# Charge, Grease and a Ring: Designing a Binder for a DUF222 Protein

Some protein surfaces ask a binder for two unlike things at once. The site studied here, on the DUF222 domain-containing protein from *Gordonia*, has acidic side chains along its helices, while beside them lie exposed aromatic rings and a short loop rich in serine. Acidic groups call for positive charge or hydrogen bonds, rings call for nonpolar cover, and the loop offers polar groups that need partners. A small binder must meet all of these demands with a few side chains.

Everything below, structures and outcomes alike, was computed rather than measured: each verdict is a prediction resting on a model's own judgment of the interface. Whether any of these designs really binds is unknown.

Target sequence: MATRTTVRTEFLCDVYTCALEGGIGYWSTCTDYRWSSDPRATVEESSGDPHVITLDTIARGVNSIVNGAAMIPDVQRRRIAAAVRTHDAETIDATDADAIVQAALFGSLVYG

Starting binder sequence: QNGYELFKFLGEIKATREEMRELRKPPDEEEAIRVFSIADEAYLESKKKGFSKKEAAKYIIKKAEGYREKYPLLFSILEKAAQ

In silico complex, binder last:
């Protein structure tokens, strides 16, 4: 099992809560939300397609943005990459958290 | 476990990111889940009644009053909105 540092885990949790509580609601409906020691949420697109979001989901989104695989604007990519390097979730706003989720689920910005 | 609508409301009434982070680290997680669920239900009732943010905060405080001593941060946030 891969182990995350405490600092990385807190960063991923902050992004997760920012996305679920503010960032993705305009394209998704949250049907189950766990905020505690095992973060996990179920969301549905307007089409009805369900997705499970966990810290692994957030990590995949962040990694794909940082390594350039995700199709997002370069300015946003650089801003997110800087926040990741410093584990500074304060610079990740709801729009950035949304991009991270979409990168993980879709590889690009589908909504917004 | 839920509290989803409560946490969104707390953001709308300007709880800081640090305050929200601290709310998610309670000493007794099982109790906190129950408390936040009680507060969440109170918030949903206030929405059905058409309450303003101020009125909703007051209603939540009323419904969760028995937990004030153990959850002072939650009540501090709500009381600011209830002003």
């Amino acid at each position: 099992m891969a182990t995350r540092t405490t600092v990385r885990t807190e960063f991923l949790c902050d992004v997760y809560t920012c996305a679920l509580e503010g960032g993705i609601g305009y394209w998704s409906t949250c049907t189950d939300y766990r905020w505690s020691s095992d973060p996990r949420a179920t969301v549905e697109e307007s089409s009805g397609d369900p997705h499970v979001i966990t810290l692994d989901t957030i990590a995949r989104g962040v990694n794909s943005i940082v390594n350039g695989a995700a199709m997002i604007p370069d300015v946003q990519r650089r801003r997110i990459a800087a926040a990741v390097r410093t584990h500074d979730a304060e610079t990740i706003d709801a729009t950035d958290a949304d991009a991270i989720v979409q990168a993980a689920l879709f590889g690009s910005l589908v909504y917004g | 476990q839920n509290g989803y609508e409560l946490f969104k409301f707390l953001g709308e009434i300007k709880a800081t990111r640090e305050e929200m982070r601290e709310l998610r680290k309670p000493p007794d997680e099982e109790e906190a889940i129950r408390v936040f669920s009680i507060a969440d239900e109170a918030y949903l009732e206030s929405k059905k009644k058409g309450f303003s943010k101020k009125e909703a905060a007051k209603y939540i405080i009323k419904k969760a009053e028995g937990y004030r001593e153990k959850y002072p941060l939650l009540f501090s946030i709500l009381e600011k909105a209830a002003q």

The starting binder, a minibinder of 83 residues, met the site with three helices. Its Arg21, Arg24 and Lys25 formed salt bridges with the target's Asp14, Glu21 and Glu10. Its Phe7, Ile33 and Phe36 lay against the target's Trp35, and its Glu29 hydrogen-bonded to the target's Ser36 and Ser37. This design was the first reference. Each step below changed the reference of the moment.

## 1. Histidine in place of Tyr4

This swap fell in the binder's first helix. Binding to the target was what was assessed, and the variant was predicted to bind more strongly than the reference. Tyr4 had hydrogen-bonded to the backbone of the target's Leu20 and rested on Leu20, Cys30 and Tyr33. His4 kept the hydrogen bond but lost the packing against Leu20. Elsewhere, the backbone of Arg24 gained a hydrogen bond to the target's Ser36, which may account for the gain. His4 joined the reference.

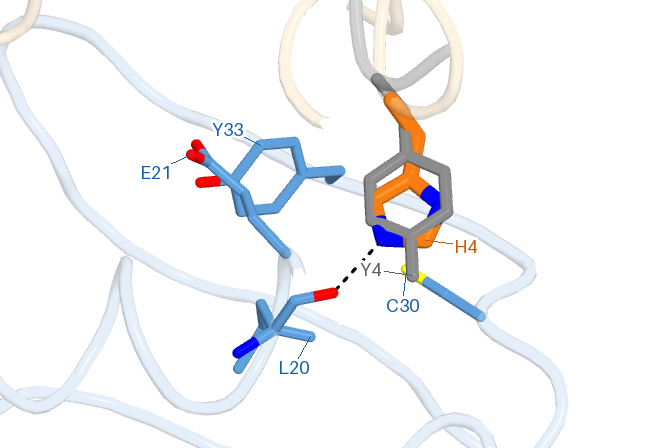
Histidine in place of Tyr4, with the old side chain gray, the new one orange, and the target's Leu20, Glu21, Cys30 and Tyr33 blue. Only one of the repeated predictions is pictured each time, with dashes for its possible hydrogen bonds; the discussion ignores those that don't recur across predictions.

## 2. Methionine in place of Arg24

Residue 24 sits in the second helix. Note: this swap was expected to weaken the complex with the target severely. Arg24 had lain against the target's Thr17 and Trp35, with a salt bridge to Glu21 and a backbone hydrogen bond to Ser36. The model could not place Met24 reliably. Methionine has no charge to pair with Glu21, a likely part of the loss. The reference kept Arg24.

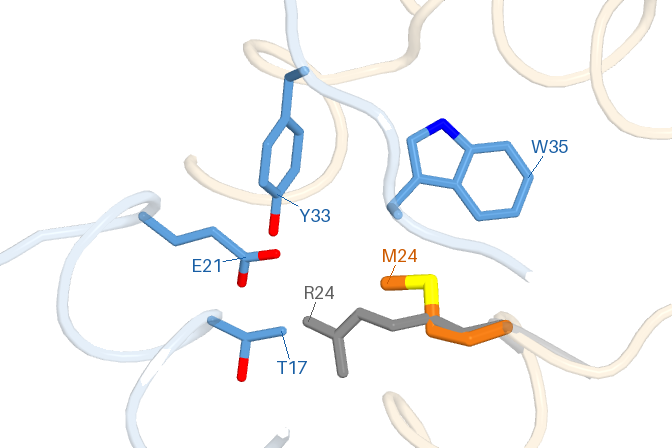
Methionine in place of Arg24, laid onto the earlier pose, near the target's Thr17, Glu21, Tyr33 and Trp35.

## 3. Arginine in place of Asn2 with glutamine in place of Phe7

One swap lay in the leading loop, the other in the first helix. Taken together, they appeared, in the model's prediction, to disfavor binding strongly. Asn2 had used its backbone to hydrogen-bond to the target's Trp35, while Phe7 had covered Glu21 and Trp35. Neither new side chain was placed with confidence. Glutamine is a polar stand-in for a nonpolar ring, which may have suited Trp35 poorly, but the two swaps cannot be separated. The reference stood.

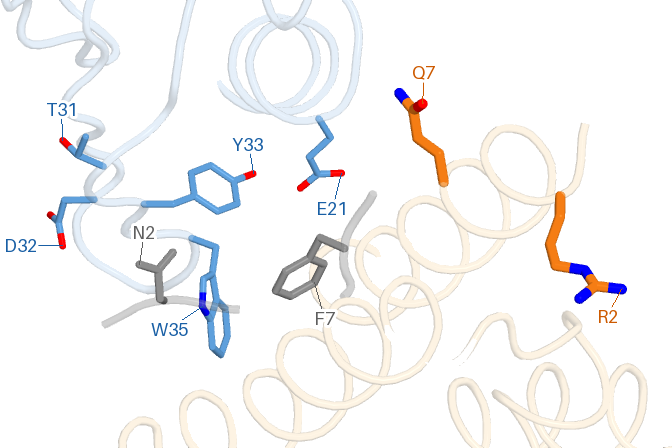
Arginine in place of Asn2 and glutamine in place of Phe7, laid onto the earlier pose, near the target's Glu21, Thr31, Asp32, Tyr33 and Trp35.

## 4. Leucine in place of Phe7 with methionine in place of Ile33

These swaps touched the first and third helices. Here's my read on the pair: probably a loss in affinity, and a large one by prediction. Leu7 still covered the target's Glu21 and Trp35 and also reached Tyr33, and Asn2 now touched Tyr33 as well. Met33, however, lost the contact that Ile33 had made with Trp35, and Arg24 lost its backbone hydrogen bond to Ser36. Those losses may outweigh the new contacts, though neither swap can be blamed alone. The reference was unchanged.

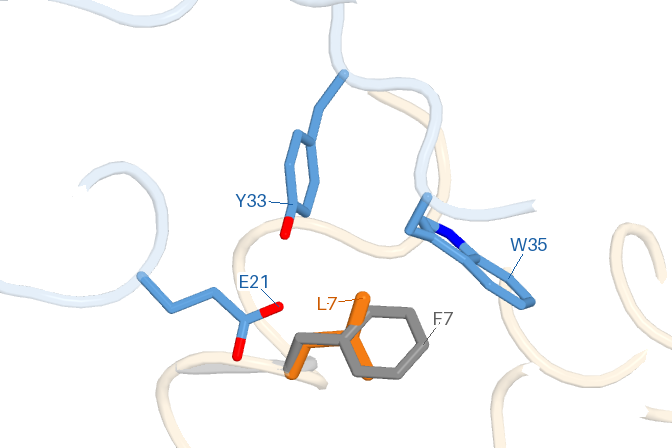
Leucine in place of Phe7, near the target's Glu21, Tyr33 and Trp35.

## 5. Phenylalanine in place of Ala32

Ala32 sits in the third helix. The binder bearing Phe32 was predicted to engage the target far less tightly than the reference did. Ala32 had only grazed the target's Trp35, whereas Phe32 lay fully against it. Yet the backbone hydrogen bond from Arg24 to the target's Ser36 disappeared. A much larger side chain may have disturbed the surrounding fit. Ala32 was retained.

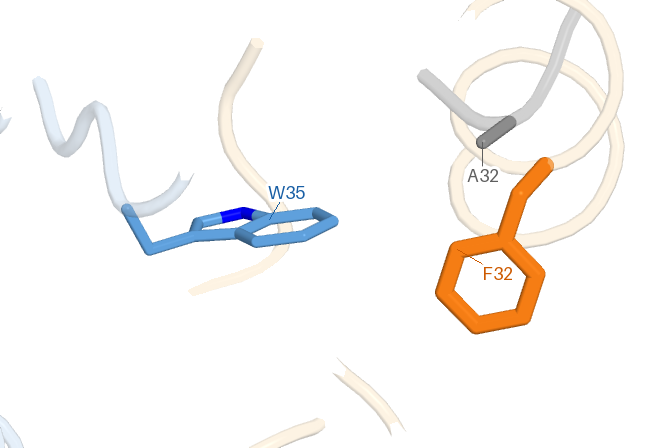
Phenylalanine in place of Ala32, near the target's Trp35.

## 6. Leucine in place of Lys8 with tyrosine in place of Arg24

The swaps fell in the first and second helices. Binding was again the question, and the double variant was predicted to bind far more weakly than the reference. Lys8 had rested on the target's Glu21, the same residue that Arg24 held by a salt bridge. Neither replacement was positioned with confidence. Both swaps removed a positive charge near Glu21, a plausible cause, but their shares are unknown. The reference stayed as it was.

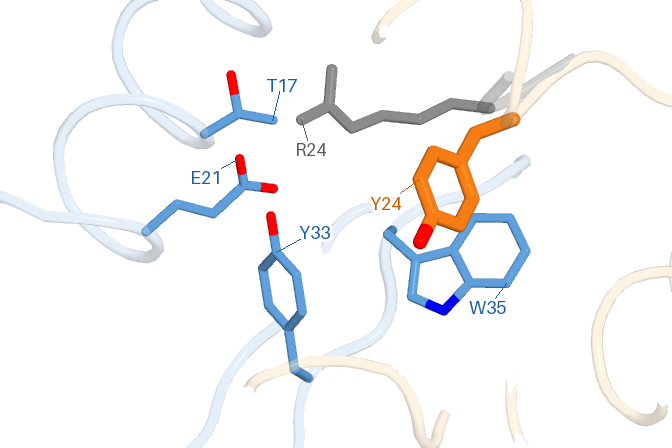
Tyrosine in place of Arg24, laid onto the earlier pose, near the target's Thr17, Glu21, Tyr33 and Trp35.

## 7. Isoleucine in place of Lys8

This swap returned to residue 8 alone. Note: it was expected to strengthen the complex with the target. Lys8 had lain against the target's Glu21, and Ile8 did the same. Since no listed contact changed, the contacts do not explain the gain. Ile8 was carried forward into the reference.

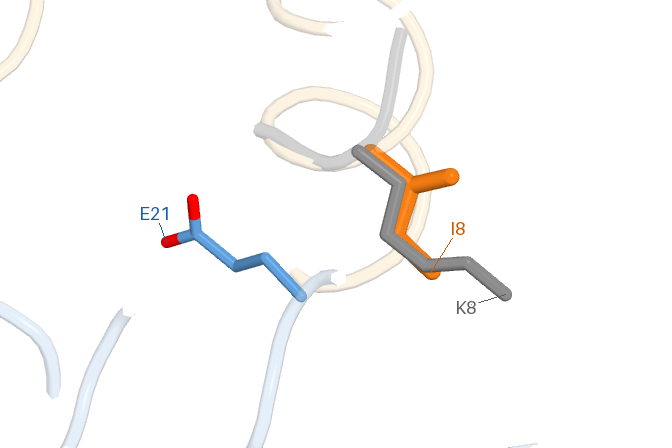
Isoleucine in place of Lys8, near the target's Glu21.

## 8. Leucine in place of Met20

Met20 belongs to the second helix. Taken on its own, this swap appeared to be roughly binding-neutral in the prediction. Met20 had made only slight contact with the target's Glu21, and Leu20 made none that lasted. Exchanging one nonpolar side chain for another of similar size, at the interface's edge, would be expected to matter little. The reference kept Met20.

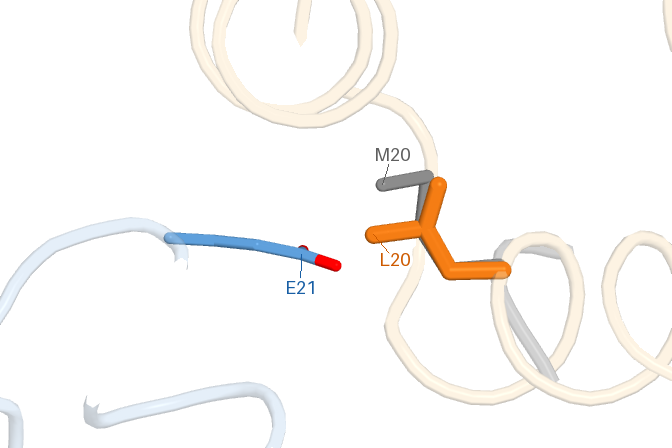
Leucine in place of Met20, near the target's Glu21.

## 9. Tryptophan in place of Gln1

Residue 1 opens the leading loop. Here's my read on this swap: probably a loss in affinity, with a large drop predicted. In the reference, Gln1 lay against the target's Arg34 and Trp35, and its side chain hydrogen-bonded to the backbone of Trp35. Trp1 had no dependable position. Tryptophan is bulkier and lacks glutamine's amide, so that hydrogen bond may have been hard to replace. Gln1 stayed.

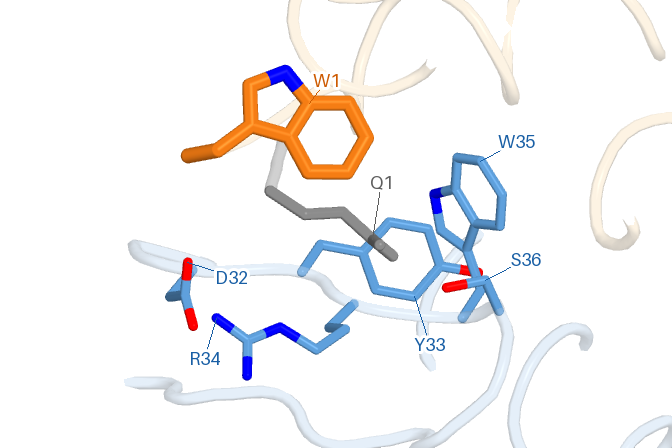
Tryptophan in place of Gln1, near the target's Asp32, Tyr33, Arg34, Trp35 and Ser36.

## 10. Histidine in place of Phe7

The binder bearing His7 was predicted to engage the target much less tightly than the reference did. Phe7, in the first helix, had covered the target's Glu21 and Trp35, while the model was unsure where His7 went. Histidine keeps an aromatic ring but is more polar, so it may offer Trp35 poorer nonpolar cover. Phe7 remained in the reference.

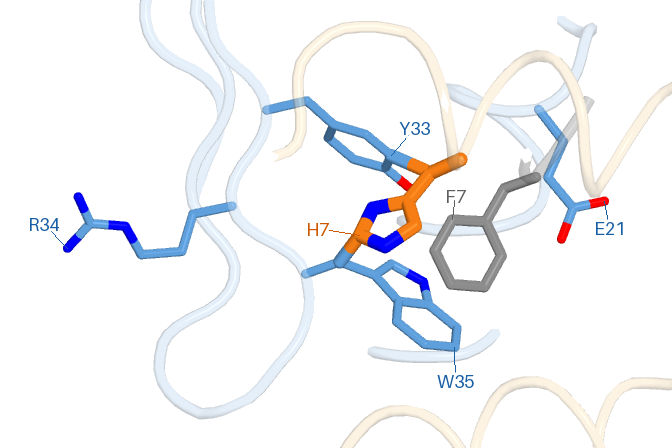
Histidine in place of Phe7, near the target's Glu21, Tyr33, Arg34 and Trp35.

## 11. Tryptophan in place of Gln1 with asparagine in place of Arg21

Arg21 sits in the second helix. The pair was assessed for binding to the target, and was predicted to bind far less strongly than the reference. Gln1 had its contacts with the target's Arg34 and Trp35, and Arg21 its salt bridges with Asp14 and Glu90. Both new side chains were left in uncertain positions. Asparagine carries no charge for those acids, but Trp1 had already fared badly alone, so the share of Asn21 is unclear. The reference held.

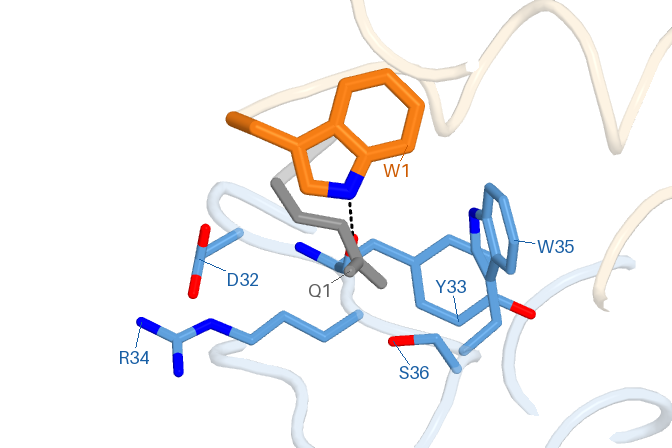
Tryptophan in place of Gln1, near the target's Asp32, Tyr33, Arg34, Trp35 and Ser36.

## 12. Leucine in place of Gln1 with aspartate in place of Glu29

Glu29 lies in the third helix. Note: these swaps were expected, together, to weaken the complex greatly. Leu1 kept no lasting contact with the target. Nor did Asp29, where Glu29 had hydrogen-bonded to the target's Ser36 and Ser37. Asn2 gained a hydrogen bond to Asp32, but Arg17 lost one to the backbone of Ala89. Leucine cannot hydrogen-bond through its side chain and aspartate is shorter than glutamate, so either swap could have contributed. The reference was kept.

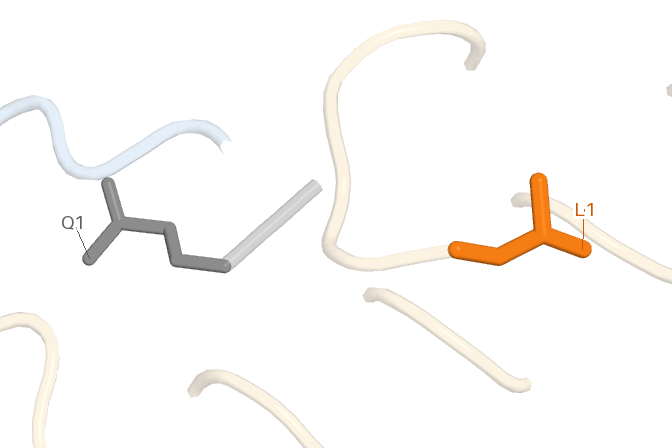
Leucine in place of Gln1, with the old binder laid onto the new pose and no target residue close enough to be drawn.

## 13. Phenylalanine in place of Met20

Taken on its own, this second-helix swap appeared to disfavor binding strongly, according to the model. Phe20 made the same slight contact with the target's Glu21 that Met20 had made, so the contacts do not explain the drop. The bulk of the ring is one possible cause, since leucine had been tolerated here. Met20 stayed.

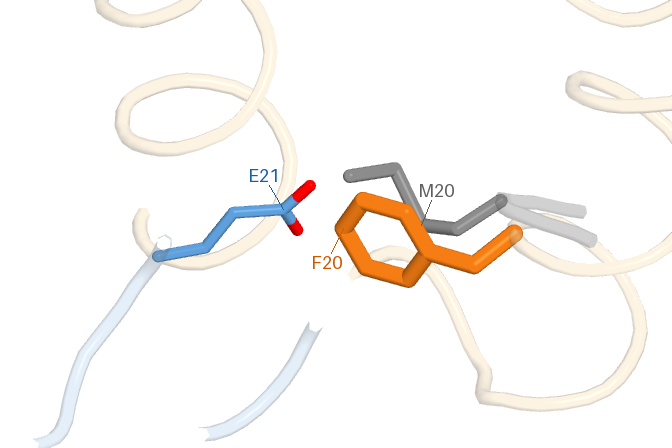
Phenylalanine in place of Met20, near the target's Glu21.

## 14. Tyrosine in place of His4

This swap restored the starting residue, now beside Ile8. Here's my read: probably a loss in affinity, predicted to be large. Tyr4 kept the hydrogen bond to the backbone of the target's Leu20 and regained packing against Leu20, alongside Cys30 and Tyr33. But the backbone hydrogen bond from Arg24 to Ser36 vanished, mirroring its appearance in the first step, and may again be the difference. His4 was retained.

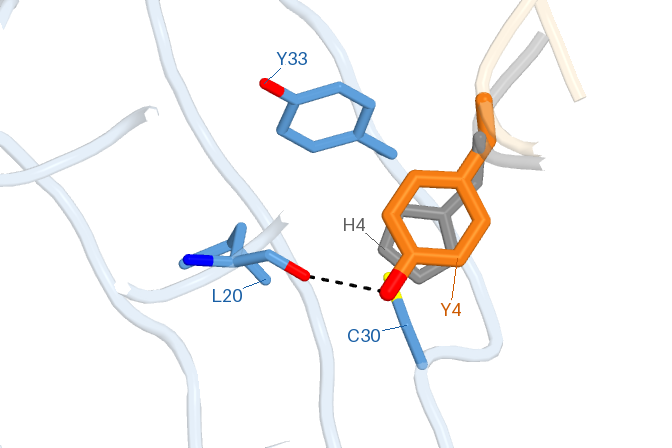
Tyrosine in place of His4, near the target's Leu20, Cys30 and Tyr33.

## 15. Leucine in place of Arg24

The binder bearing Leu24 was predicted to engage the target far less tightly than the reference did. Arg24 had its salt bridge to the target's Glu21, its packing on Thr17 and Trp35, and its backbone hydrogen bond to Ser36. Leu24 could not be placed with any certainty. Like methionine, leucine can offer Glu21 neither charge nor a hydrogen bond, a likely handicap. Arg24 stayed in the reference.

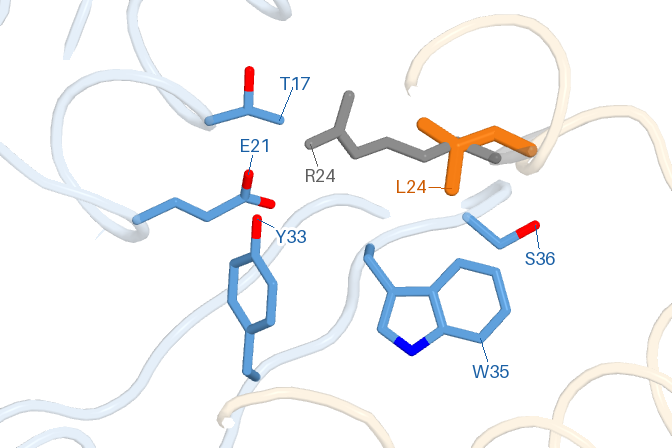
Leucine in place of Arg24, laid onto the earlier pose, near the target's Thr17, Glu21, Tyr33, Trp35 and Ser36.

## 16. Glycine in place of Lys14 with histidine in place of Arg24

Lys14 sits in a loop, away from the target. The double variant, assessed for binding, was predicted to bind more strongly than the reference. Gly14, like Lys14, made no lasting contact. His24 still lay against the target's Thr17 and Trp35, and held Glu21 by a hydrogen bond instead of a salt bridge. Gln1 gained a hydrogen bond to Ser36, while Arg17 lost its packing on Glu90. Keeping a polar link to Glu21 may have helped, but the gain belongs to the pair. Both swaps entered the reference.

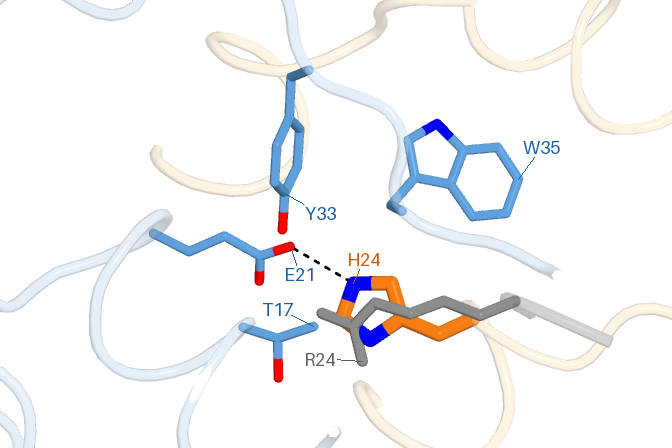
Histidine in place of Arg24, near the target's Thr17, Glu21, Tyr33 and Trp35.

## 17. Tyrosine in place of His4

The same swap was tried again, now beside Gly14 and His24. Note: it was expected to weaken the complex with the target, plainly though not drastically. Tyr4 made the same contacts as His4, with Leu20, Cys30 and Tyr33 of the target. The change came at Gln1, which lost its packing on Arg34 and its hydrogen bonds to Ser36 and the backbone of Trp35. Those lost polar contacts may explain the result. His4 was kept.

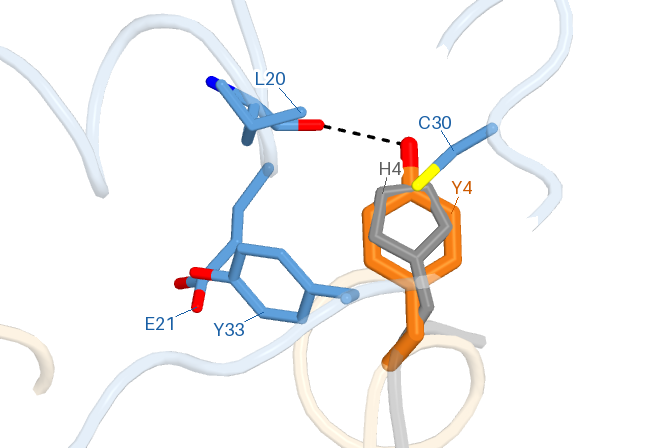
Tyrosine in place of His4, near the target's Leu20, Glu21, Cys30 and Tyr33.

## 18. Alanine in place of Ser46

Ser46 lies in the third helix. Taken on its own, the swap appeared close to binding-neutral in the prediction. Neither Ser46 nor Ala46 held any lasting contact with the target, so little effect would be expected. The reference kept Ser46.

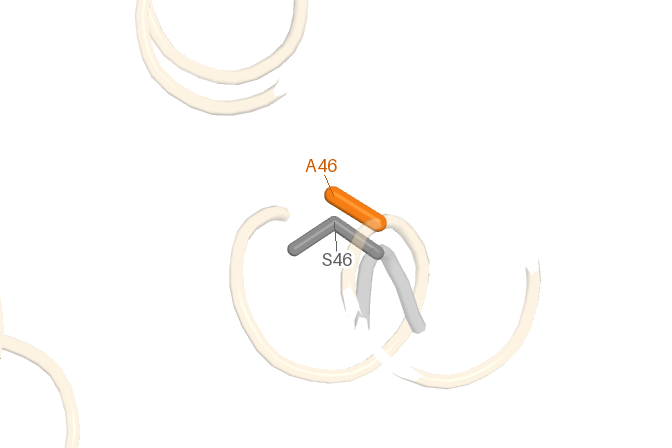
Alanine in place of Ser46, with no target residue close enough to be drawn.

## 19. Tyrosine in place of His24

Here's my read on this second-helix swap: probably a loss in affinity, and a large one as modelled. Tyr24 matched His24 contact for contact, resting on the target's Thr17 and Trp35 and hydrogen-bonding to Glu21. Phe7 even gained contact with Tyr33. The contacts therefore leave the drop unexplained. His24 remained.

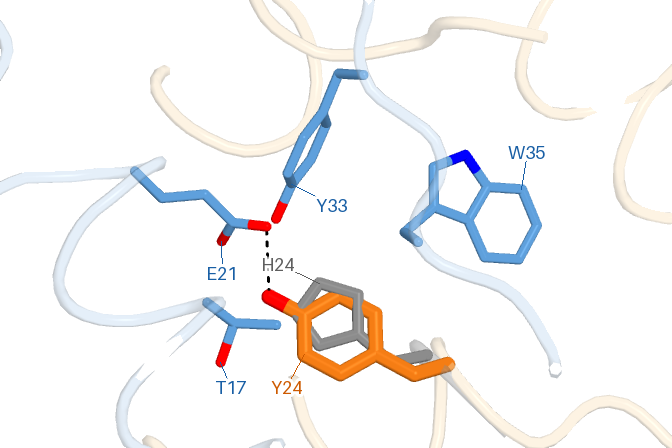
Tyrosine in place of His24, near the target's Thr17, Glu21, Tyr33 and Trp35.

## The final design

The best design overall was the reference left by step 16. It carried His4, Ile8, Gly14 and His24, and was predicted to bind far more strongly than the starting binder.

Final binder sequence: QNGHELFIFLGEIGATREEMRELHKPPDEEEAIRVFSIADEAYLESKKKGFSKKEAAKYIIKKAEGYREKYPLLFSILEKAAQ

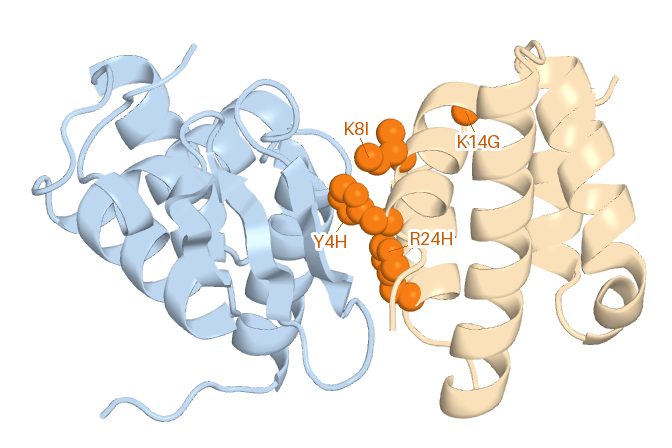
The whole final complex, with the target pale blue, the binder pale orange, and the side chains that differ from the start shown as orange spheres.

## What this target wants from a binder

The predictions favor a nonpolar patch over the target's Trp35, ringed by polar and charged partners. Phe7 is central to that patch: histidine alone cost much predicted affinity, and glutamine and leucine failed in company with other swaps. Ile33, Phe36 and Pro26 also cover Trp35. Beside them, residue 32 is best kept small, as phenylalanine was strongly disfavored.

Facing the target's Glu21, residue 24 seems to need more than a polar group. Arginine outdid methionine and leucine, and histidine did well alongside Gly14, yet tyrosine failed despite keeping the hydrogen bond. At residue 8, isoleucine was favored over lysine. Residue 20 accepted methionine or leucine but not phenylalanine.

At residue 4, histidine was favored over tyrosine in all three comparisons. Gln1 suits the strand and loop around Arg34, Trp35 and Ser36, and tryptophan there is best avoided. Glu29 serves the loop serines, and Arg21 the acids Asp14 and Glu90. Their replacements were tried only alongside swaps at Gln1, so the case for keeping them rests mainly on their contacts.

The broader lesson is that counting contacts is not enough. Several swaps kept or added contacts and were still predicted to bind worse, so a new side chain should be judged by what it does to its neighbors as well as by what it touches.